# Shaping a nanobody against a bacterial ASCH domain

A proline sits in a loop of our target, a bacterial ASCH domain-containing protein, with aromatic and aliphatic side chains of the starting nanobody gathered around it. What does the surrounding surface ask of a binder? Every structure here, and every gain, loss or unchanged result, is computed rather than measured.

Target sequence: MRILKLAVKEKYFNEIKQGTKTEEYRLVKKYWGKRLLKEYDEVHITLGYPRKDEKEKILKFKWASYEVKTIQHDEFGAAPVRVYAIKLEERIYD

Starting nanobody: DVQLVESGGGLVQAGGSLRLSCAASGFTFSDNDMYWGRQAPGKGREWVSGILVDPVIIAYASSVKGRFTISRDNAKNTLYLQMNNLKPEDTALYYCAKIDEGAPDRPTFDDYFYWGQGTQVTVSS

Predicted structure:
Amino acid sequence: MRILKLAVKEKYFNEIKQGTKTEEYRLVKKYWGKRLLKEYDEVHITLGYPRKDEKEKILKFKWASYEVKTIQHDEFGAAPVRVYAIKLEERIYD
Amino acid sequence: DVQLVESGGGLVQAGGSLRLSCAASGFTFSDNDMYWGRQAPGKGREWVSGILVDPVIIAYASSVKGRFTISRDNAKNTLYLQMNNLKPEDTALYYCAKIDEGAPDRPTFDDYFYWGQGTQVTVSS
């Protein structure tokens, strides 16, 4: 099983947990371009770098897709940036 | 090595104009989205303007829209910011910036960009 792990700040973790945020963003650059070429089974959204037993700090989704788009979001200081928008569509519950 | 060197700052009276320049080297300038940011005394750094490539997108923070104009000259590897009708609240250290290729998983605004050293703009009333 190949898992894409994405650490996020608490604000965005809570929005993803509540279902009000359905995409996670990473800047279009070489590191993310290479990382997203791999085939994944799941994407895990984490609050920081939790221990294995801190299950409440991990949200799991089936890997679906991403798209490239330009956004203005407060996490980038409202600057317009190109991102990989990773879709968070199908949550996996333990 | 990436270098971004800003110039053109100075002291100007309110209502005046300045033109900032940013000389870029160490990367393919024409392939890169470019940005201006600023930091007023005692405040965090904020985005001012951006000029993105392919597709071309030009955008401004609401506080400067209609007064500032971003442009670039790819033949000279230079980014510009024309600042008109300057106000005392525009007083800040002005930086040019690009996306930092070497900083994955950094959730703060400052960490996503490579910043120059800045050029001081002081607007007197």
């Amino acid at each position: 099983m190949r898992i894409l792990k994405l650490a996020v700040k608490e604000k965005y973790f809570n929005e993803i947990k509540q279902g009000t945020k359905t995409e996670e963003y990473r800047l279009v650059k070489k590191y993310w371009g290479k990382r997203l070429l791999k085939e994944y089974d799941e994407v895990h959204i984490t609050l920081g770098y939790p221990r294995k037993d801190e299950k409440e700090k991990i949200l799991k989704f089936k890997w679906a897709s991403y798209e490239v788009k330009t956004i203005q979001h407060d996490e980038f200081g409202a600057a317009p940036v190109r991102v990989y928008a990773i879709k968070l569509e199908e949550r996996i519950y333990d | 090595d990436v270098q971004l060197v800003e110039s053109g700052g100075g002291l100007v009276q309110a209502g005046g104009s300045l033109r900032l320049s940013c000389a870029a080297s160490g990367f393919t300038f024409s392939d890169n989205d470019m940005y201006w940011g600023r930091q007023a005394p005692g405040k965090g750094r904020e985005w001012v303007s951006g000029i993105l490539v392919d597709p071309v997108i030009i955008a401004y923070a609401s506080s400067v829209k209609g007064r500032f104009t971003i442009s670039r000259d790819n033949a000279k590897n230079t980014l510009y910011l024309q600042m008109n009708n300057l106000k005392p609240e525009d007083t800040a250290l002005y930086y040019c910036a690009k996306i930092d290729e070497g900083a994955p998983d950094r959730p703060t605004f400052d960490d996503y960009f490579y910043w120059g050293q800045g050029t001081q703009v002081t607007v007197s009333s």

Numbering runs sequentially along each chain, without an antibody scheme. Residues are the nanobody's unless marked as the target's.

## 1. I99->L and A103->S

In CDR3, I99 rests against target L27, and the A103 backbone hydrogen-bonds to target K29. What do leucine and serine change?

The pair is predicted to be tolerated, and the starting nanobody remains the working design. L99 keeps target L27 and adds target K29, but S103 disengages and D105 loses its salt bridge to target R26, perhaps cancelling the gain.

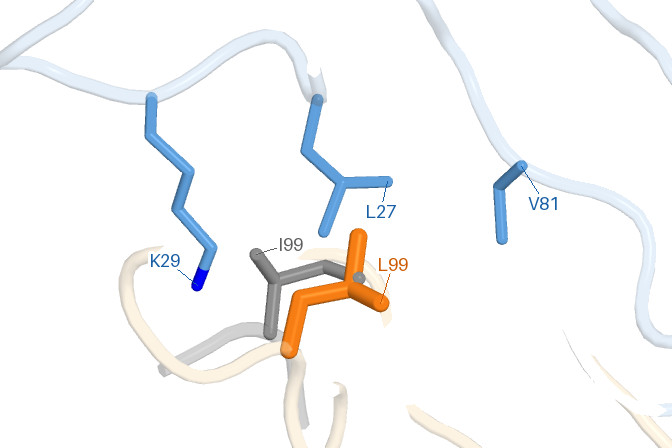
I99->L beside target L27, K29 and V81, with the old side chain gray, the new orange and the target blue. Throughout, dashed lines are the polar contacts of just the one model drawn; the discussion ignores those that don't recur across predictions.

## 2. D33->N and D100->K

D33 in CDR1 salt-bridges target R82, while the D100 backbone bonds to target K29. What if both acids go?

This is predicted to weaken binding, and no reliable pose emerges. Added positive charge may suit these basic neighbours poorly.

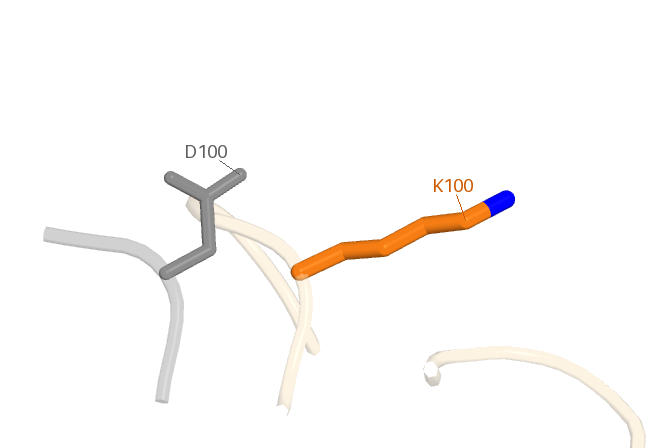
D100->K, with no target residue near enough to draw.

## 3. V53->N and F109->R

V53 in CDR2 bonds through its backbone to target R82, and F109 in CDR3 covers target F76 and G77. How do polar replacements fare?

The variant ranks about level and is set aside. N53 keeps the backbone bond, R109 finds no steady partner, and new packing of E101 on target K30 may compensate.

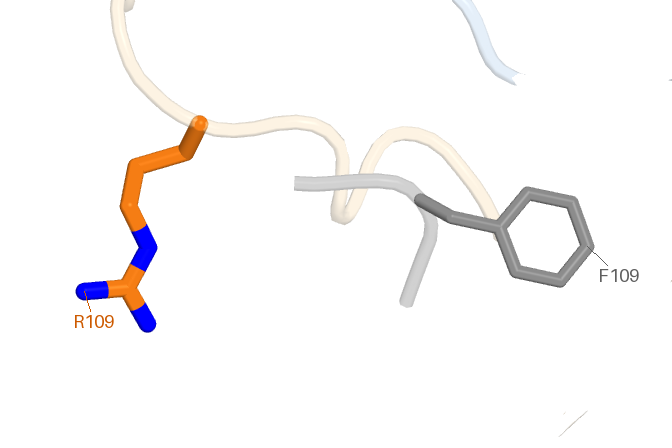
F109->R, with the old binder overlaid on the new pose and no target residue within drawing range.

## 4. I99->W and A103->D

Return to I99, on target L27, and A103, bonded to target K29. What about tryptophan and aspartate?

They are predicted to impair binding. The pose is uncertain, so crowding by the indole or a poorly placed charge are only possibilities.

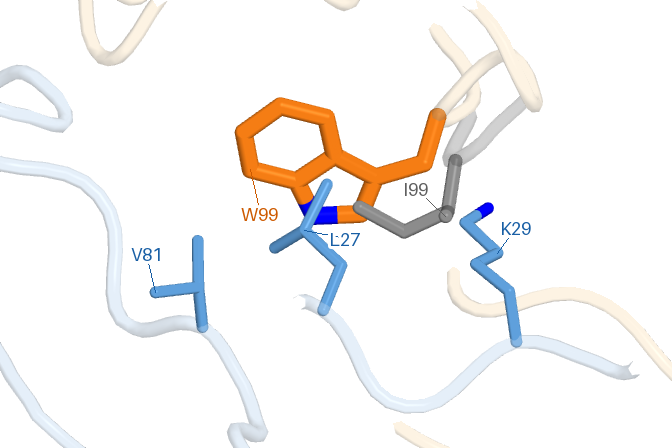
I99->W with target L27, K29 and V81.

## 5. Y35->L and A103->Y

Y35 in CDR1 lies against target A79 and P80, hydrogen-bonding to the proline's backbone. Suppose it becomes leucine, while A103, beside target K29, becomes tyrosine?

The pair is predicted to be severely damaging, with no dependable pose. Leucine lacks the bonding hydroxyl, and tyrosine may overfill alanine's space.

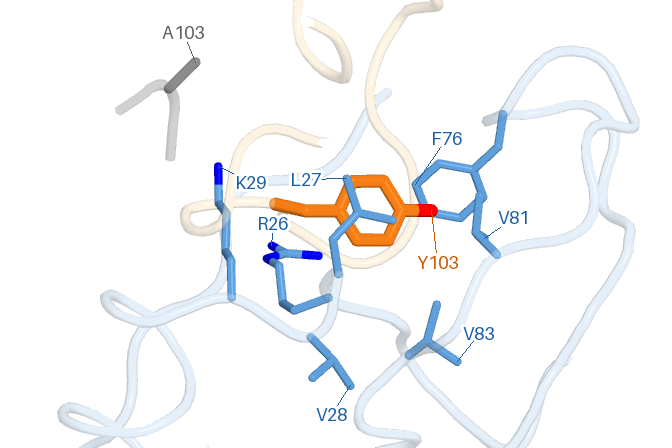
A103->Y overlaid on the earlier pose, near target R26, L27, K29 and F76.

## 6. I57->V and R106->Y

I57 in CDR2 touches target T70, whereas R106 in CDR3 has no steady partner. What follows from valine and tyrosine?

Together they are predicted to improve binding and enter the working design. V57 only grazes target R82. Y106 settles against target A7, V8, K9 and Y49, bonding to the target backbone at V8 and K9, while Y112 gains target E75. The ring plausibly suits this partly nonpolar patch, though neither mutation is tested alone.

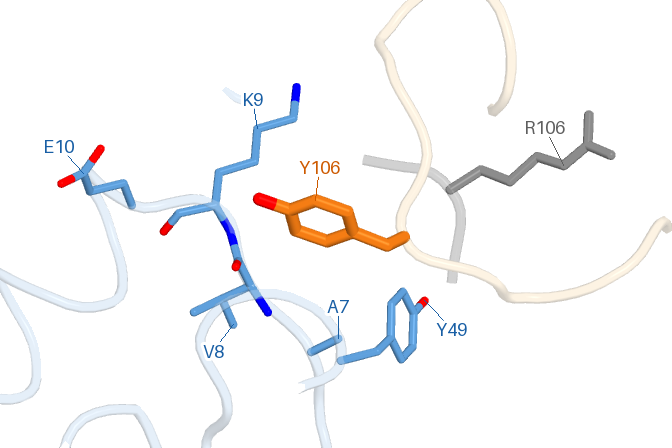
R106->Y with target A7, V8, K9, E10 and Y49.

## 7. D105->P

D105 in CDR3, now without its salt bridge, merely brushes target Y49. What would proline do?

It is predicted to weaken binding. P105 brushes the same residue, but neighbouring Y106 loses its bonds to the target backbone, suggesting that proline constrains the loop unhelpfully.

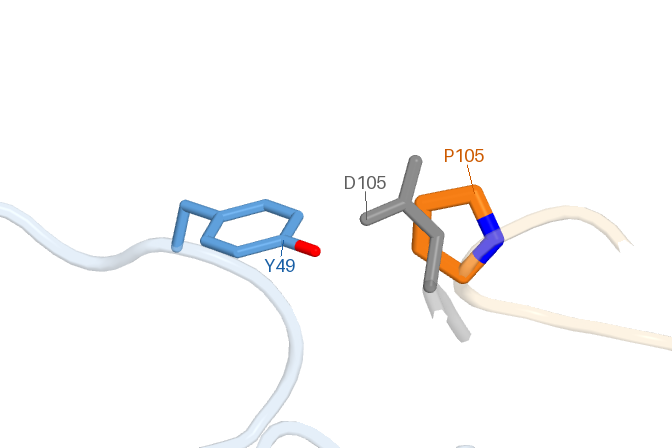
D105->P beside target Y49.

## 8. I99->E and Y106->F

I99 contacts target L27, and Y106 bonds to target V8 and K9. What happens with glutamate and phenylalanine?

The variant ranks far lower and cannot be placed reliably. Charge against a leucine, the missing hydroxyl, or both could be responsible.

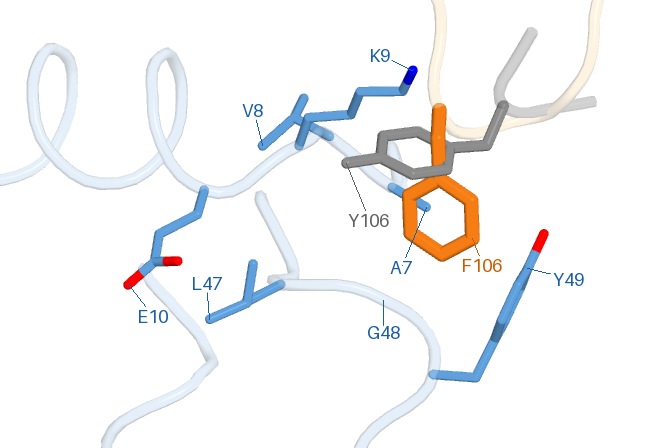
Y106->F near target A7, V8, K9 and Y49.

## 9. A59->Y and P104->L

A59 in CDR2 meets target P80, while P104 in CDR3 currently has no stable contact. How do larger side chains fare?

They are predicted to impair binding greatly, leaving the pose unresolved. Tyrosine may crowd target P80, or the loop may need its own proline.

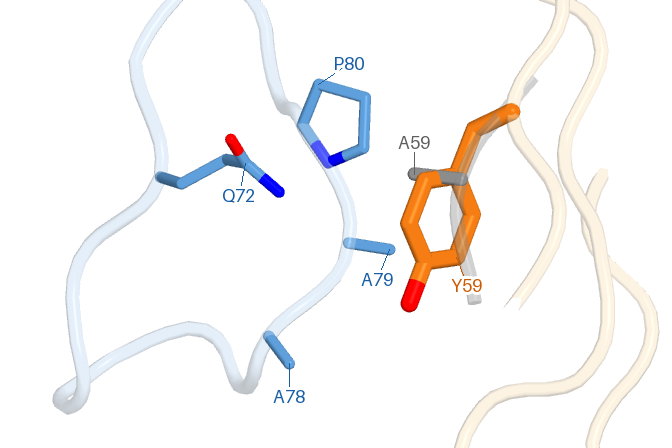
A59->Y with target Q72, A78, A79 and P80.

## 10. V53->R

V53 engages target R82 through its backbone. Does arginine make a difference?

It is predicted to be tolerated, but is not kept. R53 brings like charge near target R82, and P55, I99 and D100 lose contacts while E101 gains a bond. These changes do not explain the neutral result.

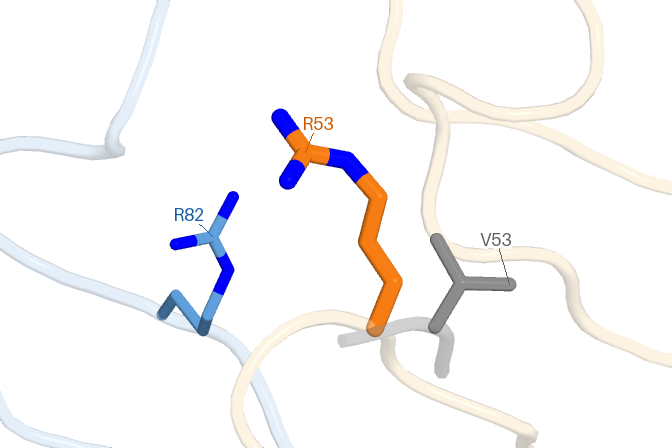
V53->R beside target R82.

## 11. A59->S and F109->L

A59 rests on target P80, and F109 on target F76 and G77. What of serine and leucine?

The variant ranks lower. S59 only skims target Q72 and P80, and L109 scarcely reaches target F76. Looser packing along this target loop is a likely cause.

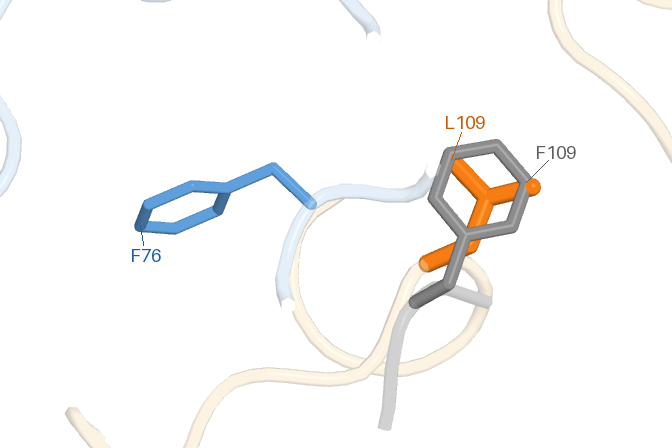
F109->L near target F76, with the old binder overlaid on the new pose.

## 12. L52->I and F113->W

L52 in CDR2 packs against target P80 and R82, while F113 in CDR3 grazes target F76, A79 and V81. What do isoleucine and tryptophan bring?

They are predicted to weaken binding sharply, with no trustworthy pose. Altered branching or a larger ring may spoil the fit.

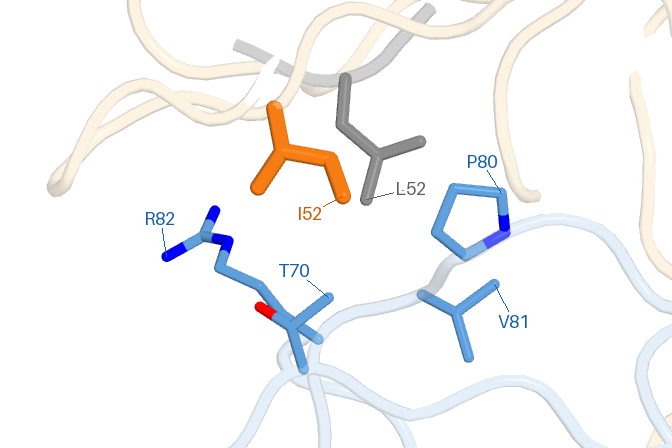
L52->I with target T70, P80, V81 and R82.

## 13. L52->G

What if L52 alone changes, giving up the side chain that meets target P80 and R82?

Glycine is predicted to be highly damaging, and the pose is again uncertain. Leucine's packing probably matters, although added backbone flexibility could contribute.

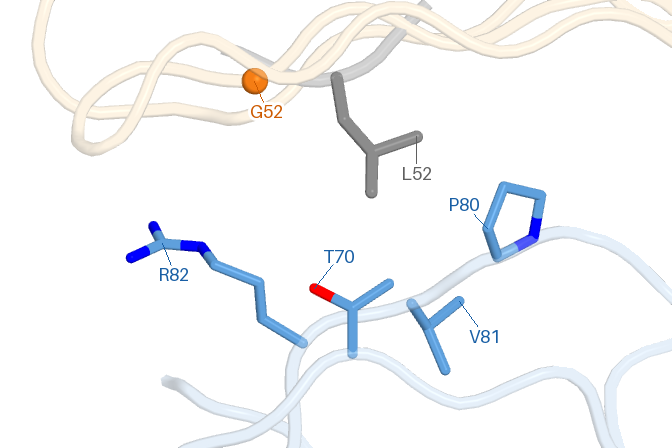
L52->G with target T70, P80, V81 and R82.

## 14. D54->R and D100->N

D54 in CDR2 lightly touches target R82, and the D100 backbone bonds to target K29. What comes of replacing these acids?

The pair is predicted to strengthen binding greatly and joins the working design. R54 and N100 only graze those same partners, but E101 gains a backbone bond to target K29 and D105 regains its salt bridge to target R26. Y35 and Y106 shed some contacts. CDR3 may settle differently, though the mutated residues' own contacts explain little.

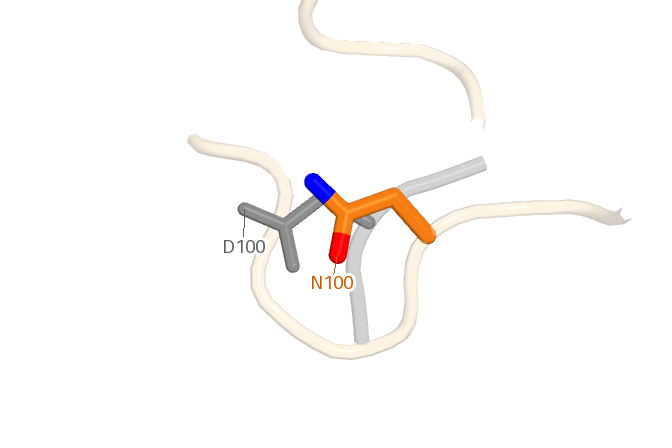
D100->N, with no target residue near enough to draw.

## 15. Y112->L

Y112 in CDR3 now leans on target F76. How does leucine compare?

It is predicted to be advantageous and is carried forward. L112 nestles among target L27, F76 and V81, and P107 reaches target F76, though I99 leaves target L27. A compact hydrocarbon seems to fit this hydrophobic cluster better.

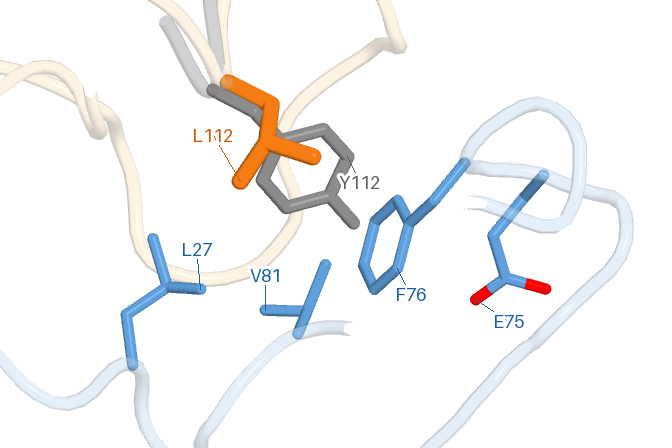
Y112->L with target L27, E75, F76 and V81.

## 16. E101->D and A103->S

In CDR3, E101 packs along and hydrogen-bonds to target K29 and K30, while A103 bonds to target K29. What do aspartate and serine do?

They are predicted to impair binding. S103 adds a bond to target K29, but D101 keeps only its backbone bond. Since serine is tolerated in trial 1, albeit in different company, the shorter acid is the likelier cause.

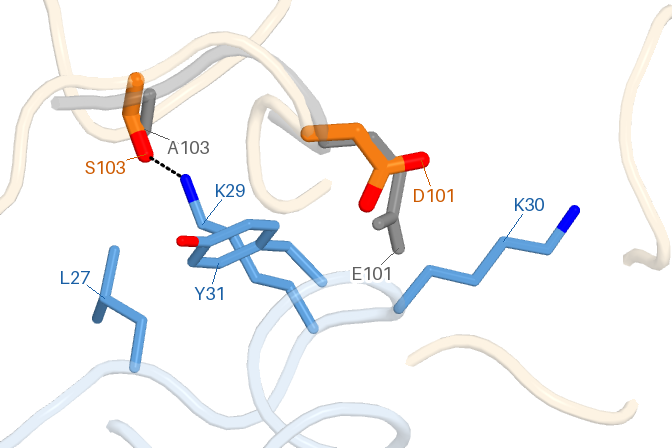
E101->D and A103->S with target L27, K29, K30 and Y31.

## 17. R54->T

R54 makes glancing contact with target R82. What happens with threonine?

Predicted binding is about unchanged, and the working design stays. T54 makes similar contact, suggesting that the gain in trial 14 does not require arginine.

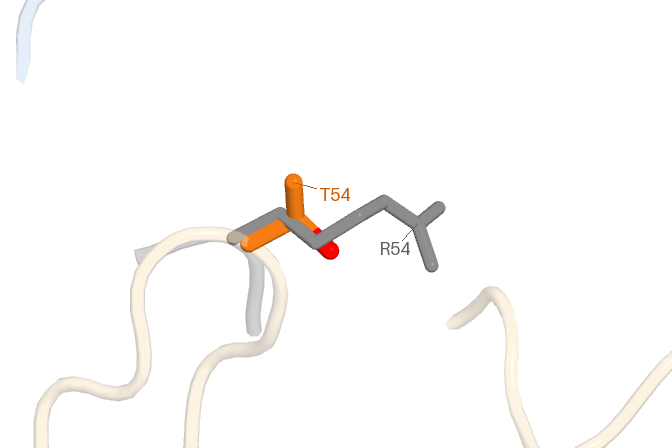
R54->T, with no target residue within drawing range.

## What does this target want?

The best design comes from trial 15 and carries D54->R, I57->V, D100->N, R106->Y and Y112->L. It ranks far higher than the start, with a confidently predicted interface.

Final nanobody: DVQLVESGGGLVQAGGSLRLSCAASGFTFSDNDMYWGRQAPGKGREWVSGILVRPVVIAYASSVKGRFTISRDNAKNTLYLQMNNLKPEDTALYYCAKINEGAPDYPTFDDLFYWGQGTQVTVSS

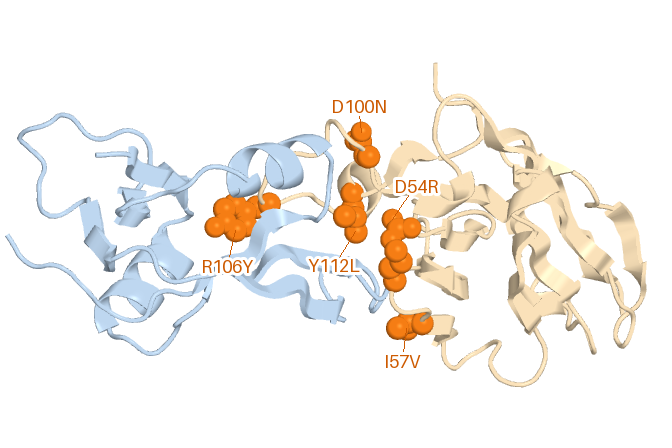
The final complex, with the target pale blue, the binder pale orange and the mutated side chains as orange spheres.

The predictions favor enclosing target P80 with aromatic Y35 and framework W47, leucine at 52 and a small alanine at 59. Around target F76 they favor hydrophobic P107, F109 and L112. Polar contacts come from a long acid at 101 along target K29 and K30, aspartate at 105 facing target R26, and CDR2 backbone bonds to target R82. Tyrosine at 106 finishes against target V8, K9 and Y12, hydrogen-bonding to target E24.

Positions 53 and 54 appear permissive. The predictions disfavor glycine at 52 and proline at 105. Less certainly, because the mutations come in pairs, they also disfavor bulk at 59 or 103, tryptophan or glutamate at 99, a shorter acid at 101, and losing tyrosine at 35 or 106.